# Reshaping a nanobody against a DUF3562 protein

The starting design was a 126-residue nanobody set against helices and a loop of a DUF3562 domain-containing protein from Mycobacteriaceae. All structures and outcomes here were computed, not measured.

Target sequence: MAGVESSERTVIEQLVDRLTSSYPDVSPETVAMIVQHEHAEFDGRPVRDFIPLFVERRARRELATSRS

Starting nanobody: EVQLVESGGGLVQPGGSLRLSCAASGRISVFLATAWYRQAPGKGRELVAGIDDDGDITYADSVKGRFTISRDNAKNTLYLQMNSLRPEDTAVYYCVAFDDEPGYYGGYGGFEDEYWGQGTLVTVSS

In silico complex, binder last:
Amino acid sequence: MAGVESSERTVIEQLVDRLTSSYPDVSPETVAMIVQHEHAEFDGRPVRDFIPLFVERRARRELATSRS
Amino acid sequence: EVQLVESGGGLVQPGGSLRLSCAASGRISVFLATAWYRQAPGKGRELVAGIDDDGDITYADSVKGRFTISRDNAKNTLYLQMNSLRPEDTAVYYCVAFDDEPGYYGGYGGFEDEYWGQGTLVTVSS
């Protein structure tokens, strides 16, 4: 029963969906790659309650740069 | 660098109130999130309450309705008002700030993107 791990993974998957909708000029595969890259930067962190927020903020910054 | 100093802990009877303060040496408004965590004896650290950079507030279910987190950006201070205290609230309470950049060490466990205070002890006992 890995509810905490499953919950974080679900939130990250939903983030990919939201960002794909928000950045239609970027392929869904590129959005997913960016989110996965940012999420992996937190591997091994013991305190994880805000990780999806951090991933979203960093991914949005990168996606904004990609559109310009 | 950012330093966080908690104060306001102490011994209080069940049903009592305490207000914790966390003074930051840097601009508290630049963080992605600021939060209170607690660690009871023999347990891991758990989130009590947090405020993100949009002002959205989160509480642990166990403290909802009893605790109130707030932030005074002008004073660089994070607060936790704790009402209706219970013995189960006994813990060391930590102030935490999360930066909007990964630390200089690029995801190392150095946690340059996390700043922790030393903690303040809250004991709820008759």

Numbering runs sequentially along each chain, without an antibody scheme. The binder's L32, A33, A35, L47 and F98 covered the target's F50 and F54. Framework residues Y37 and W116 rested on target V47, with Y37 also hydrogen-bonding to target D49. The binder's CDR2 residues D53 and D54 formed salt bridges with target R57, while its CDR3 paired D113 with target R45 and R58, and E114 with R45.

Step 1. P102Y, F111H and E112L changed CDR3, where F111 lay against target R45 and P46 and the other two had no steady partner. Under these mutations, predicted binding was far better, and the variant became the baseline. Y102 packed against target E38, R58, R61 and E62, hydrogen-bonding to both glutamates. L112 settled against target F42, R45 and F54, with a backbone hydrogen bond to R45, while H111 only grazed R58. The new packing probably helped, though no single mutation can take the credit.

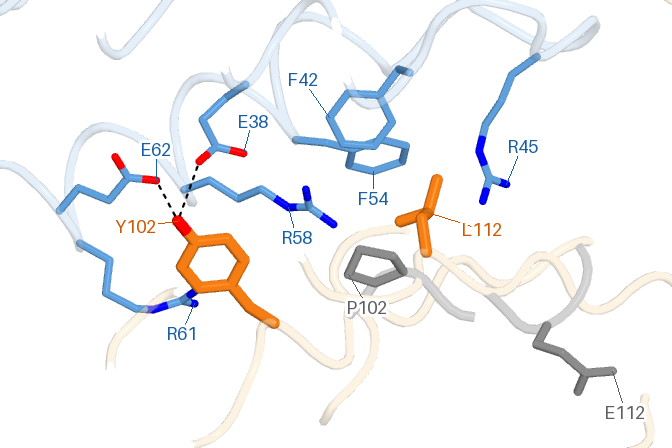
E112L and P102Y near target E38, F42, F54 and E62, with the old binder laid onto the new pose (old side chains gray, new orange, target blue). Each close-up shows one of several predicted models, with close polar atoms joined by dashes; the discussion ignores those that don't recur across predictions.

Step 2. D52R, F98Y and L112F altered an aspartate now touching target L53 and R57, a ring on target F50 and F54, and the new leucine. With all three included, the binder was expected to underperform the baseline. Packing partners stayed the same, but F112 lacked the backbone hydrogen bond and R52 put a positive charge beside target R57. Either could explain the decline.

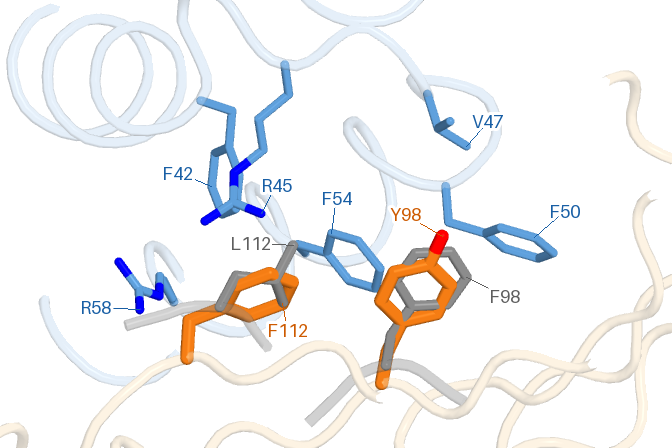
L112F and F98Y near target F42, R45, F50 and F54.

Step 3. L112Q alone replaced the leucine lying on target F42, R45 and F54. According to the model, it greatly decreased binding. Q112 made no lasting contact, and binder Y102 lost its hold on target E62. Glutamine's polar tip apparently suited this aromatic patch poorly.

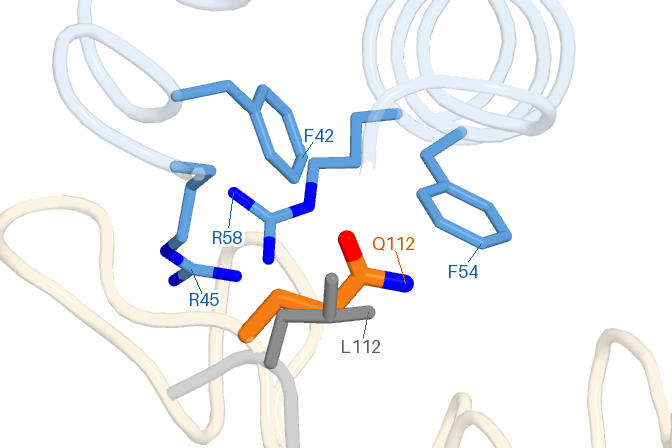
L112Q near target F42, R45, F54 and R58.

Step 4. G50F, D52V, F98W and D100W came together. Binder G50 had brushed target F50 and F98 had packed on it, while D52 and D100 paired with target R57 and R58. With these in place, predicted binding was far weaker. No reliable pose emerged, so crowding and lost charge pairing are only plausible causes.

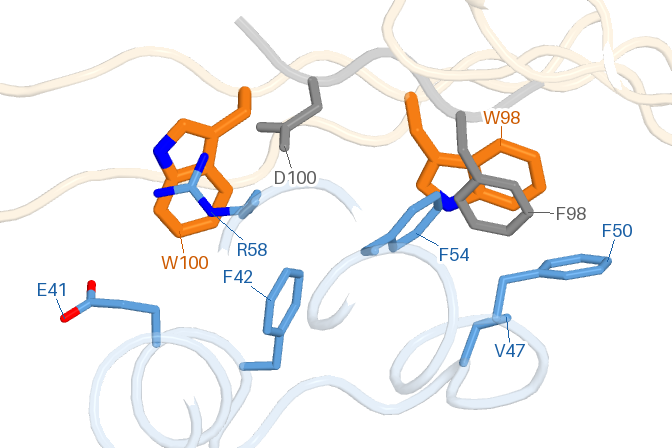
F98W and D100W near target F42, F50, F54 and R58.

Step 5. D53S, G110D and L112W replaced a partner of target R57, a glycine grazing target R58, and the leucine on the aromatic patch. The variant was predicted to associate far less readily than the baseline. Its placement was uncertain, although tryptophan may have been too bulky for the leucine's site.

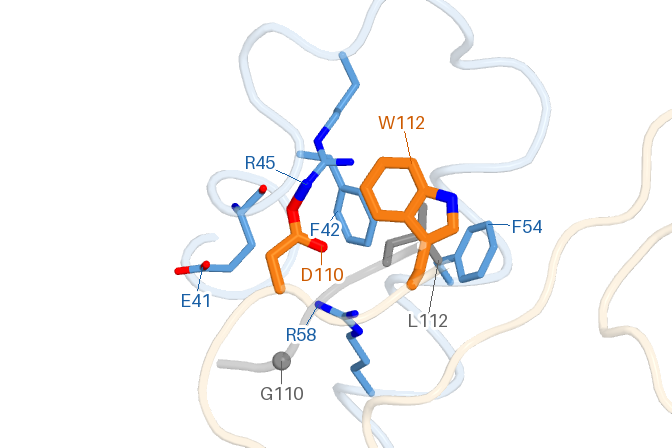
L112W and G110D near target F42, R45, F54 and R58.

Step 6. A33V enlarged a CDR1 residue resting on target F50. Under this mutation, modelled binding was better, giving a new baseline. V33 reached both target F50 and F54. That added nonpolar contact seemingly outweighed the loss of packing by binder D52 on target L53 and binder F98 on target F50.

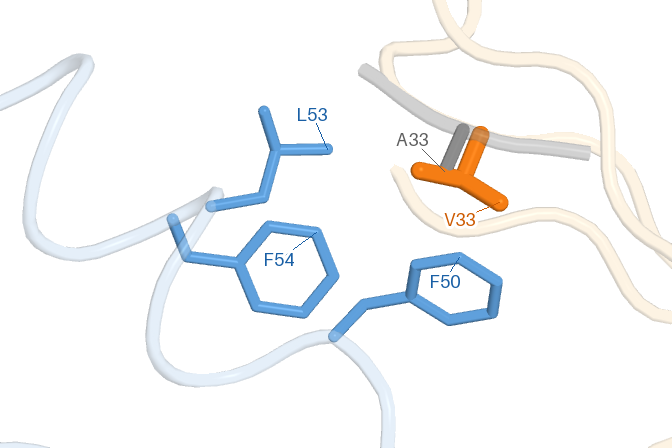
A33V near target F50, L53 and F54.

Step 7. T34M changed the next CDR1 residue, which had no steady target contact. The binder was predicted to track the baseline closely, and the mutation was not kept. M34 also stayed off the target. Nearby shifts may have cancelled out: binder L32 and D52 gained target L53, while V33 lost target F54.

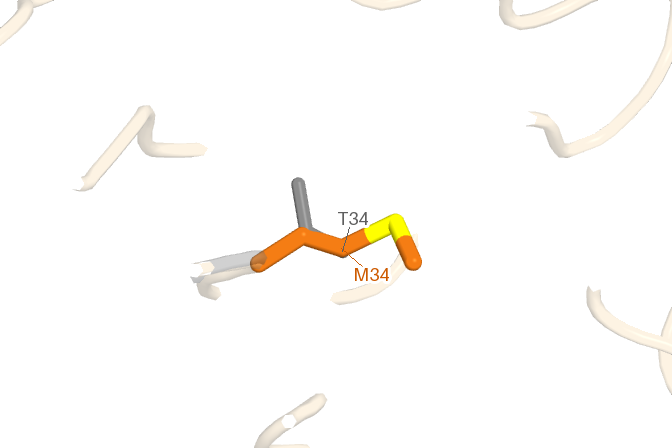
T34M, with no target residue close enough to draw.

Step 8. L32I, V33F, G106K and E114Y altered two residues on target F54, a glycine skimming target E62, and a salt bridge partner of target R45. According to the model, they sharply decreased binding. There was no trustworthy pose to inspect, but a ring at binder position 33 might have overfilled the valine's space.

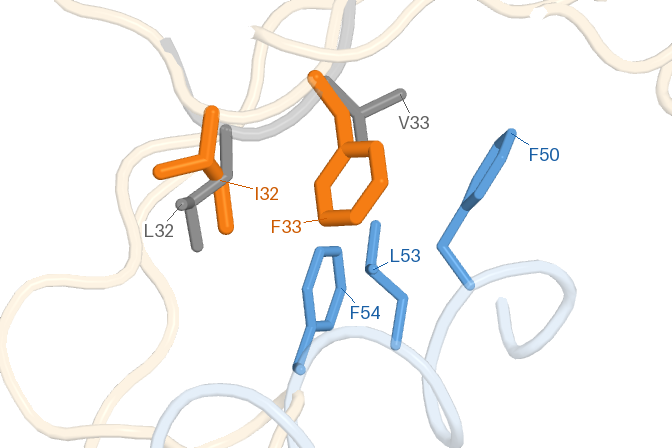
V33F and L32I laid onto the earlier pose, near target F50, L53 and F54.

Step 9. V33F was combined with D53Q and G106R. The old residues had respectively packed on target F50 and F54, paired with R57 and brushed E62. With this trio in place, computed binding was far weaker, and the model could not settle on a placement. Crowding by F33 was again possible, but so was a cost from removing the acid.

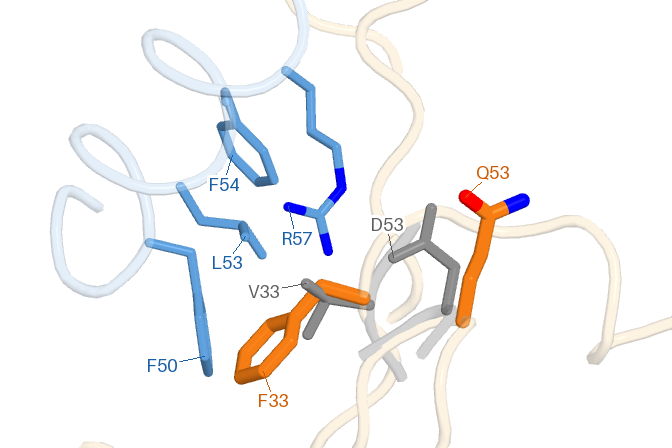
V33F and D53Q laid onto the earlier pose, near target F50, F54 and R57.

Step 10. D100K, G106K and L112Q changed CDR3's salt bridge to target R58, its light touch on E62, and its packing on F42, R45 and F54. The variant was expected to associate far less readily, and its pose was unresolved. L112Q had already been costly alone, and K100 may have added repulsion from target R58.

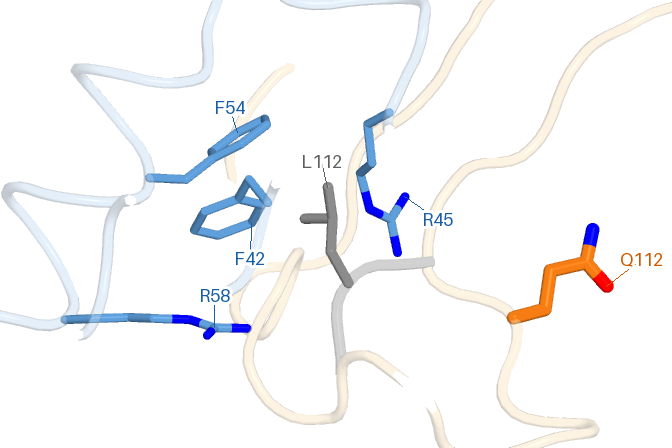
L112Q laid onto the earlier pose, near target F42, R45 and F54.

Step 11. Y108G removed a CDR3 ring that leaned on target H37. Predicted binding was essentially unaffected, and the baseline stayed. G108 only skimmed target E38, suggesting that the tyrosine's contact contributed little.

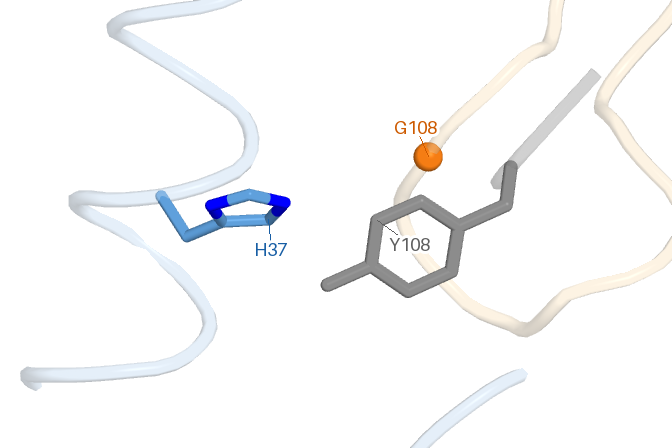
Y108G near target H37.

Step 12. V33L, D53Y, D54A and Y102Q replaced the valine on target F50 and F54, two acids paired with target R57, and the tyrosine bonded to target E62. With these included, the binder was predicted to fall far short of the baseline. No dependable pose explained why, though stripping two negative charges from around target R57 is a reasonable suspect.

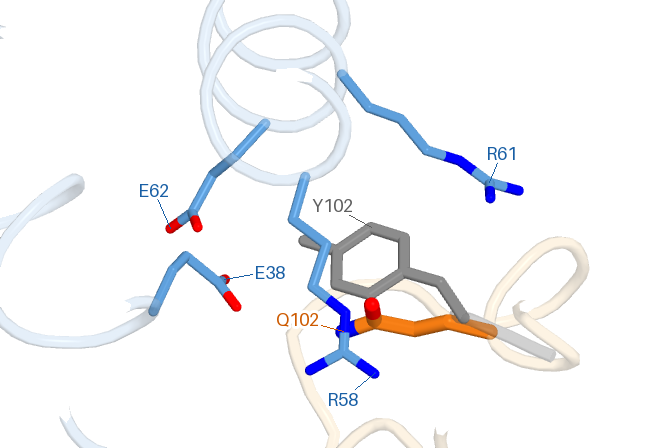
Y102Q near target E38, R58, R61 and E62.

Step 13. D54E, F98L, Y102R and G107A came next. Binder D54 had paired with target R57, F98 had touched target F54, and Y102 had spanned target E38, R58, R61 and E62, the last also grazed by G107. In the model, binding decreased greatly. The binder's E54 kept its salt bridge and L98 packed on both target rings, but E114 lost its bridge to target R45. R102 paired with target E38 while sitting near the like-charged R58, so disturbed charge pairing may have contributed.

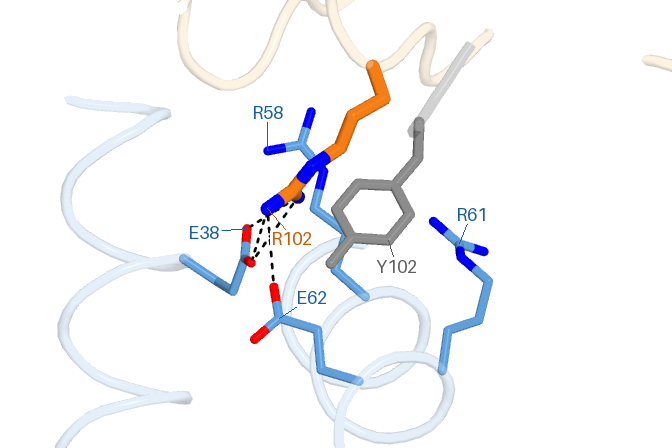
Y102R near target E38, R58, R61 and E62.

Step 14. D52E, F98L and Y108F changed residues contacting target R57, F54 and H37, respectively. With them in place, predicted binding was far weaker. L98 packed on target F50 and F54, and F108 had no stable partner. E52 rested on target L53, and neither it nor binder D54 bridged to target R57. The acidic cluster may need precise geometry, although F98L, shared with step 13, could also be responsible.

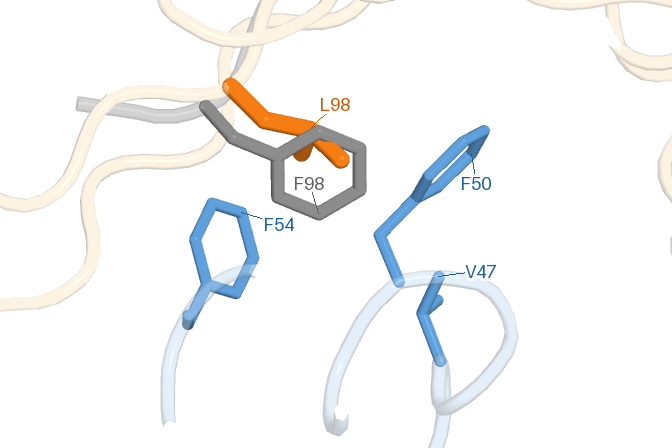
F98L near target V47, F50 and F54.

Step 15. F98D, G106S, Y108G and L112Y altered CDR3, where F98 and L112 shared target F54, G106 brushed target E62 and Y108 met target H37. The variant was predicted to associate far less readily. It could not be placed with confidence, perhaps because D98 brought a charge to a nonpolar surface.

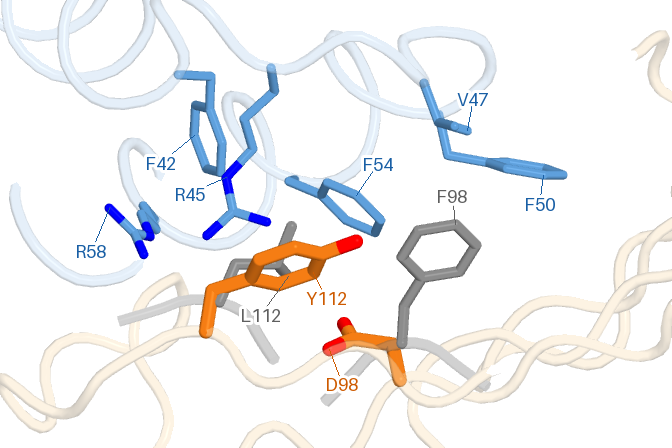
L112Y and F98D laid onto the earlier pose, near target F42, F50 and F54.

Step 16. G50D alone replaced the CDR2 glycine that lightly touched target F50. Under this mutation, computed binding was far worse, with no convincing pose. There was probably little room for a side chain beside that ring, especially a charged one.

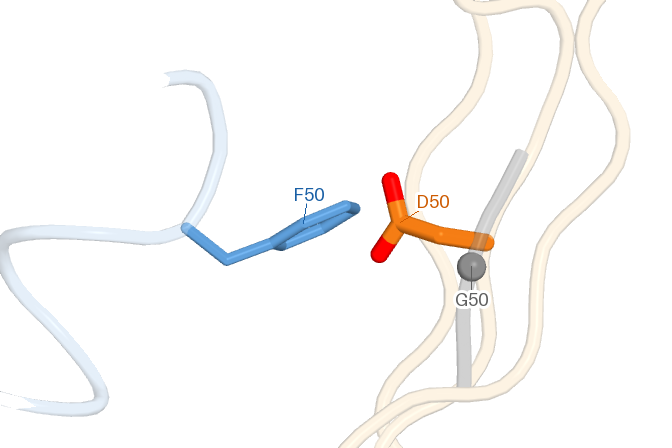
Binder G50D near target F50.

Step 17. Y102R, Y108G, H111Y and L112N replaced the tyrosines at target E62 and H37, a histidine grazing target R58, and the leucine on the aromatic patch. With these included, the binder was expected to underperform the baseline. Unlike glutamine, N112 kept contact with target F42 and F54 and the backbone bond to R45. However, R102 sat against the like-charged target R61, and binder D52 and D100 lost their salt bridges, which may explain the decline.

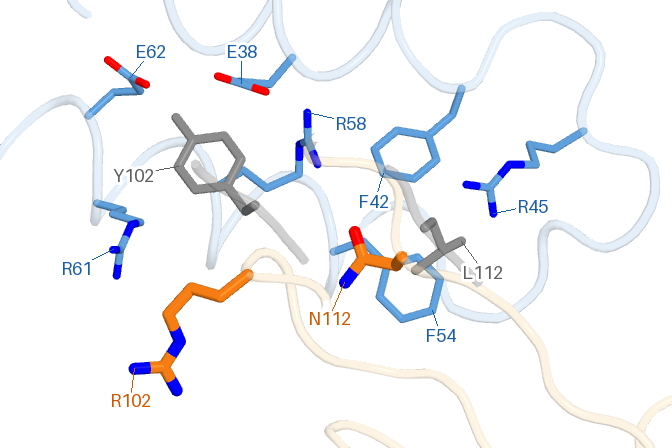
L112N and Y102R near target F42, R45, F54 and R61.

Step 18. L32D, Y102R, G103D and G110Y changed a leucine on target F54, the tyrosine spanning target E38, R58, R61 and E62, and two glycines without steady contacts. According to the model, binding increased, and this became the baseline. D32 still touched target F54 and added a salt bridge to R57, while Y110 packed on target R58 and R61. R102 and D103 had no lasting partners. The new bridge and ring plausibly more than replaced Y102's contacts, though neither was tested alone.

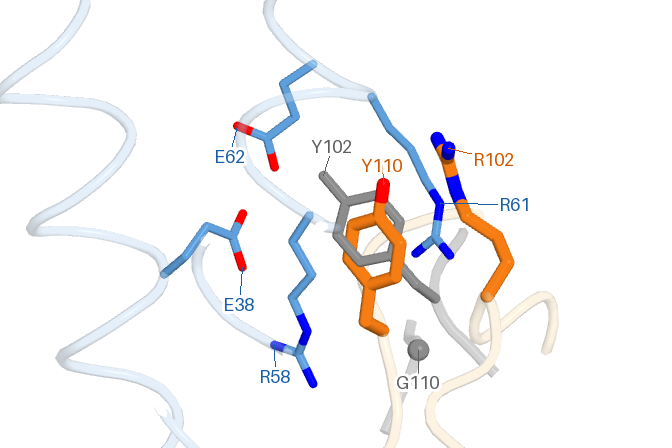
Y102R and G110Y near target E38, R58, R61 and E62.

The best design came from step 18 and was predicted to bind far better than the start. It carried L32D, A33V, P102R, G103D, G110Y, F111H and E112L.

Final nanobody: EVQLVESGGGLVQPGGSLRLSCAASGRISVFDVTAWYRQAPGKGRELVAGIDDDGDITYADSVKGRFTISRDNAKNTLYLQMNSLRPEDTAVYYCVAFDDERDYYGGYGYHLDEYWGQGTLVTVSS

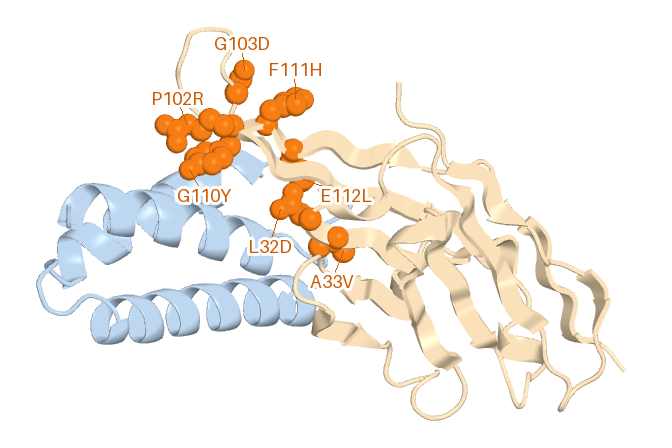
The final complex, with the target pale blue, the binder pale orange and side chains that differ from the start as orange spheres.

Against this target, the predictions favor a closely fitted nonpolar core bordered by acids. Binder V33, F98 and L112 covered the target's F42, F50 and F54, supported by A35 and framework residues Y37, L47 and W116. Single mutations favored valine over alanine at 33, leucine over glutamine at 112 and glycine over aspartate at 50. Around that core, binder aspartates 32, 52, 53 and 54 paired with target R57, D100 with target R58, and E114 with target R45. A tyrosine, from binder position 102 or 110, lay on target R58 and R61 in every improved design. The predictions argue against charge at binder position 50 and, less directly, against larger rings in the core, replacing F98, or removing the acids that face the target's arginines.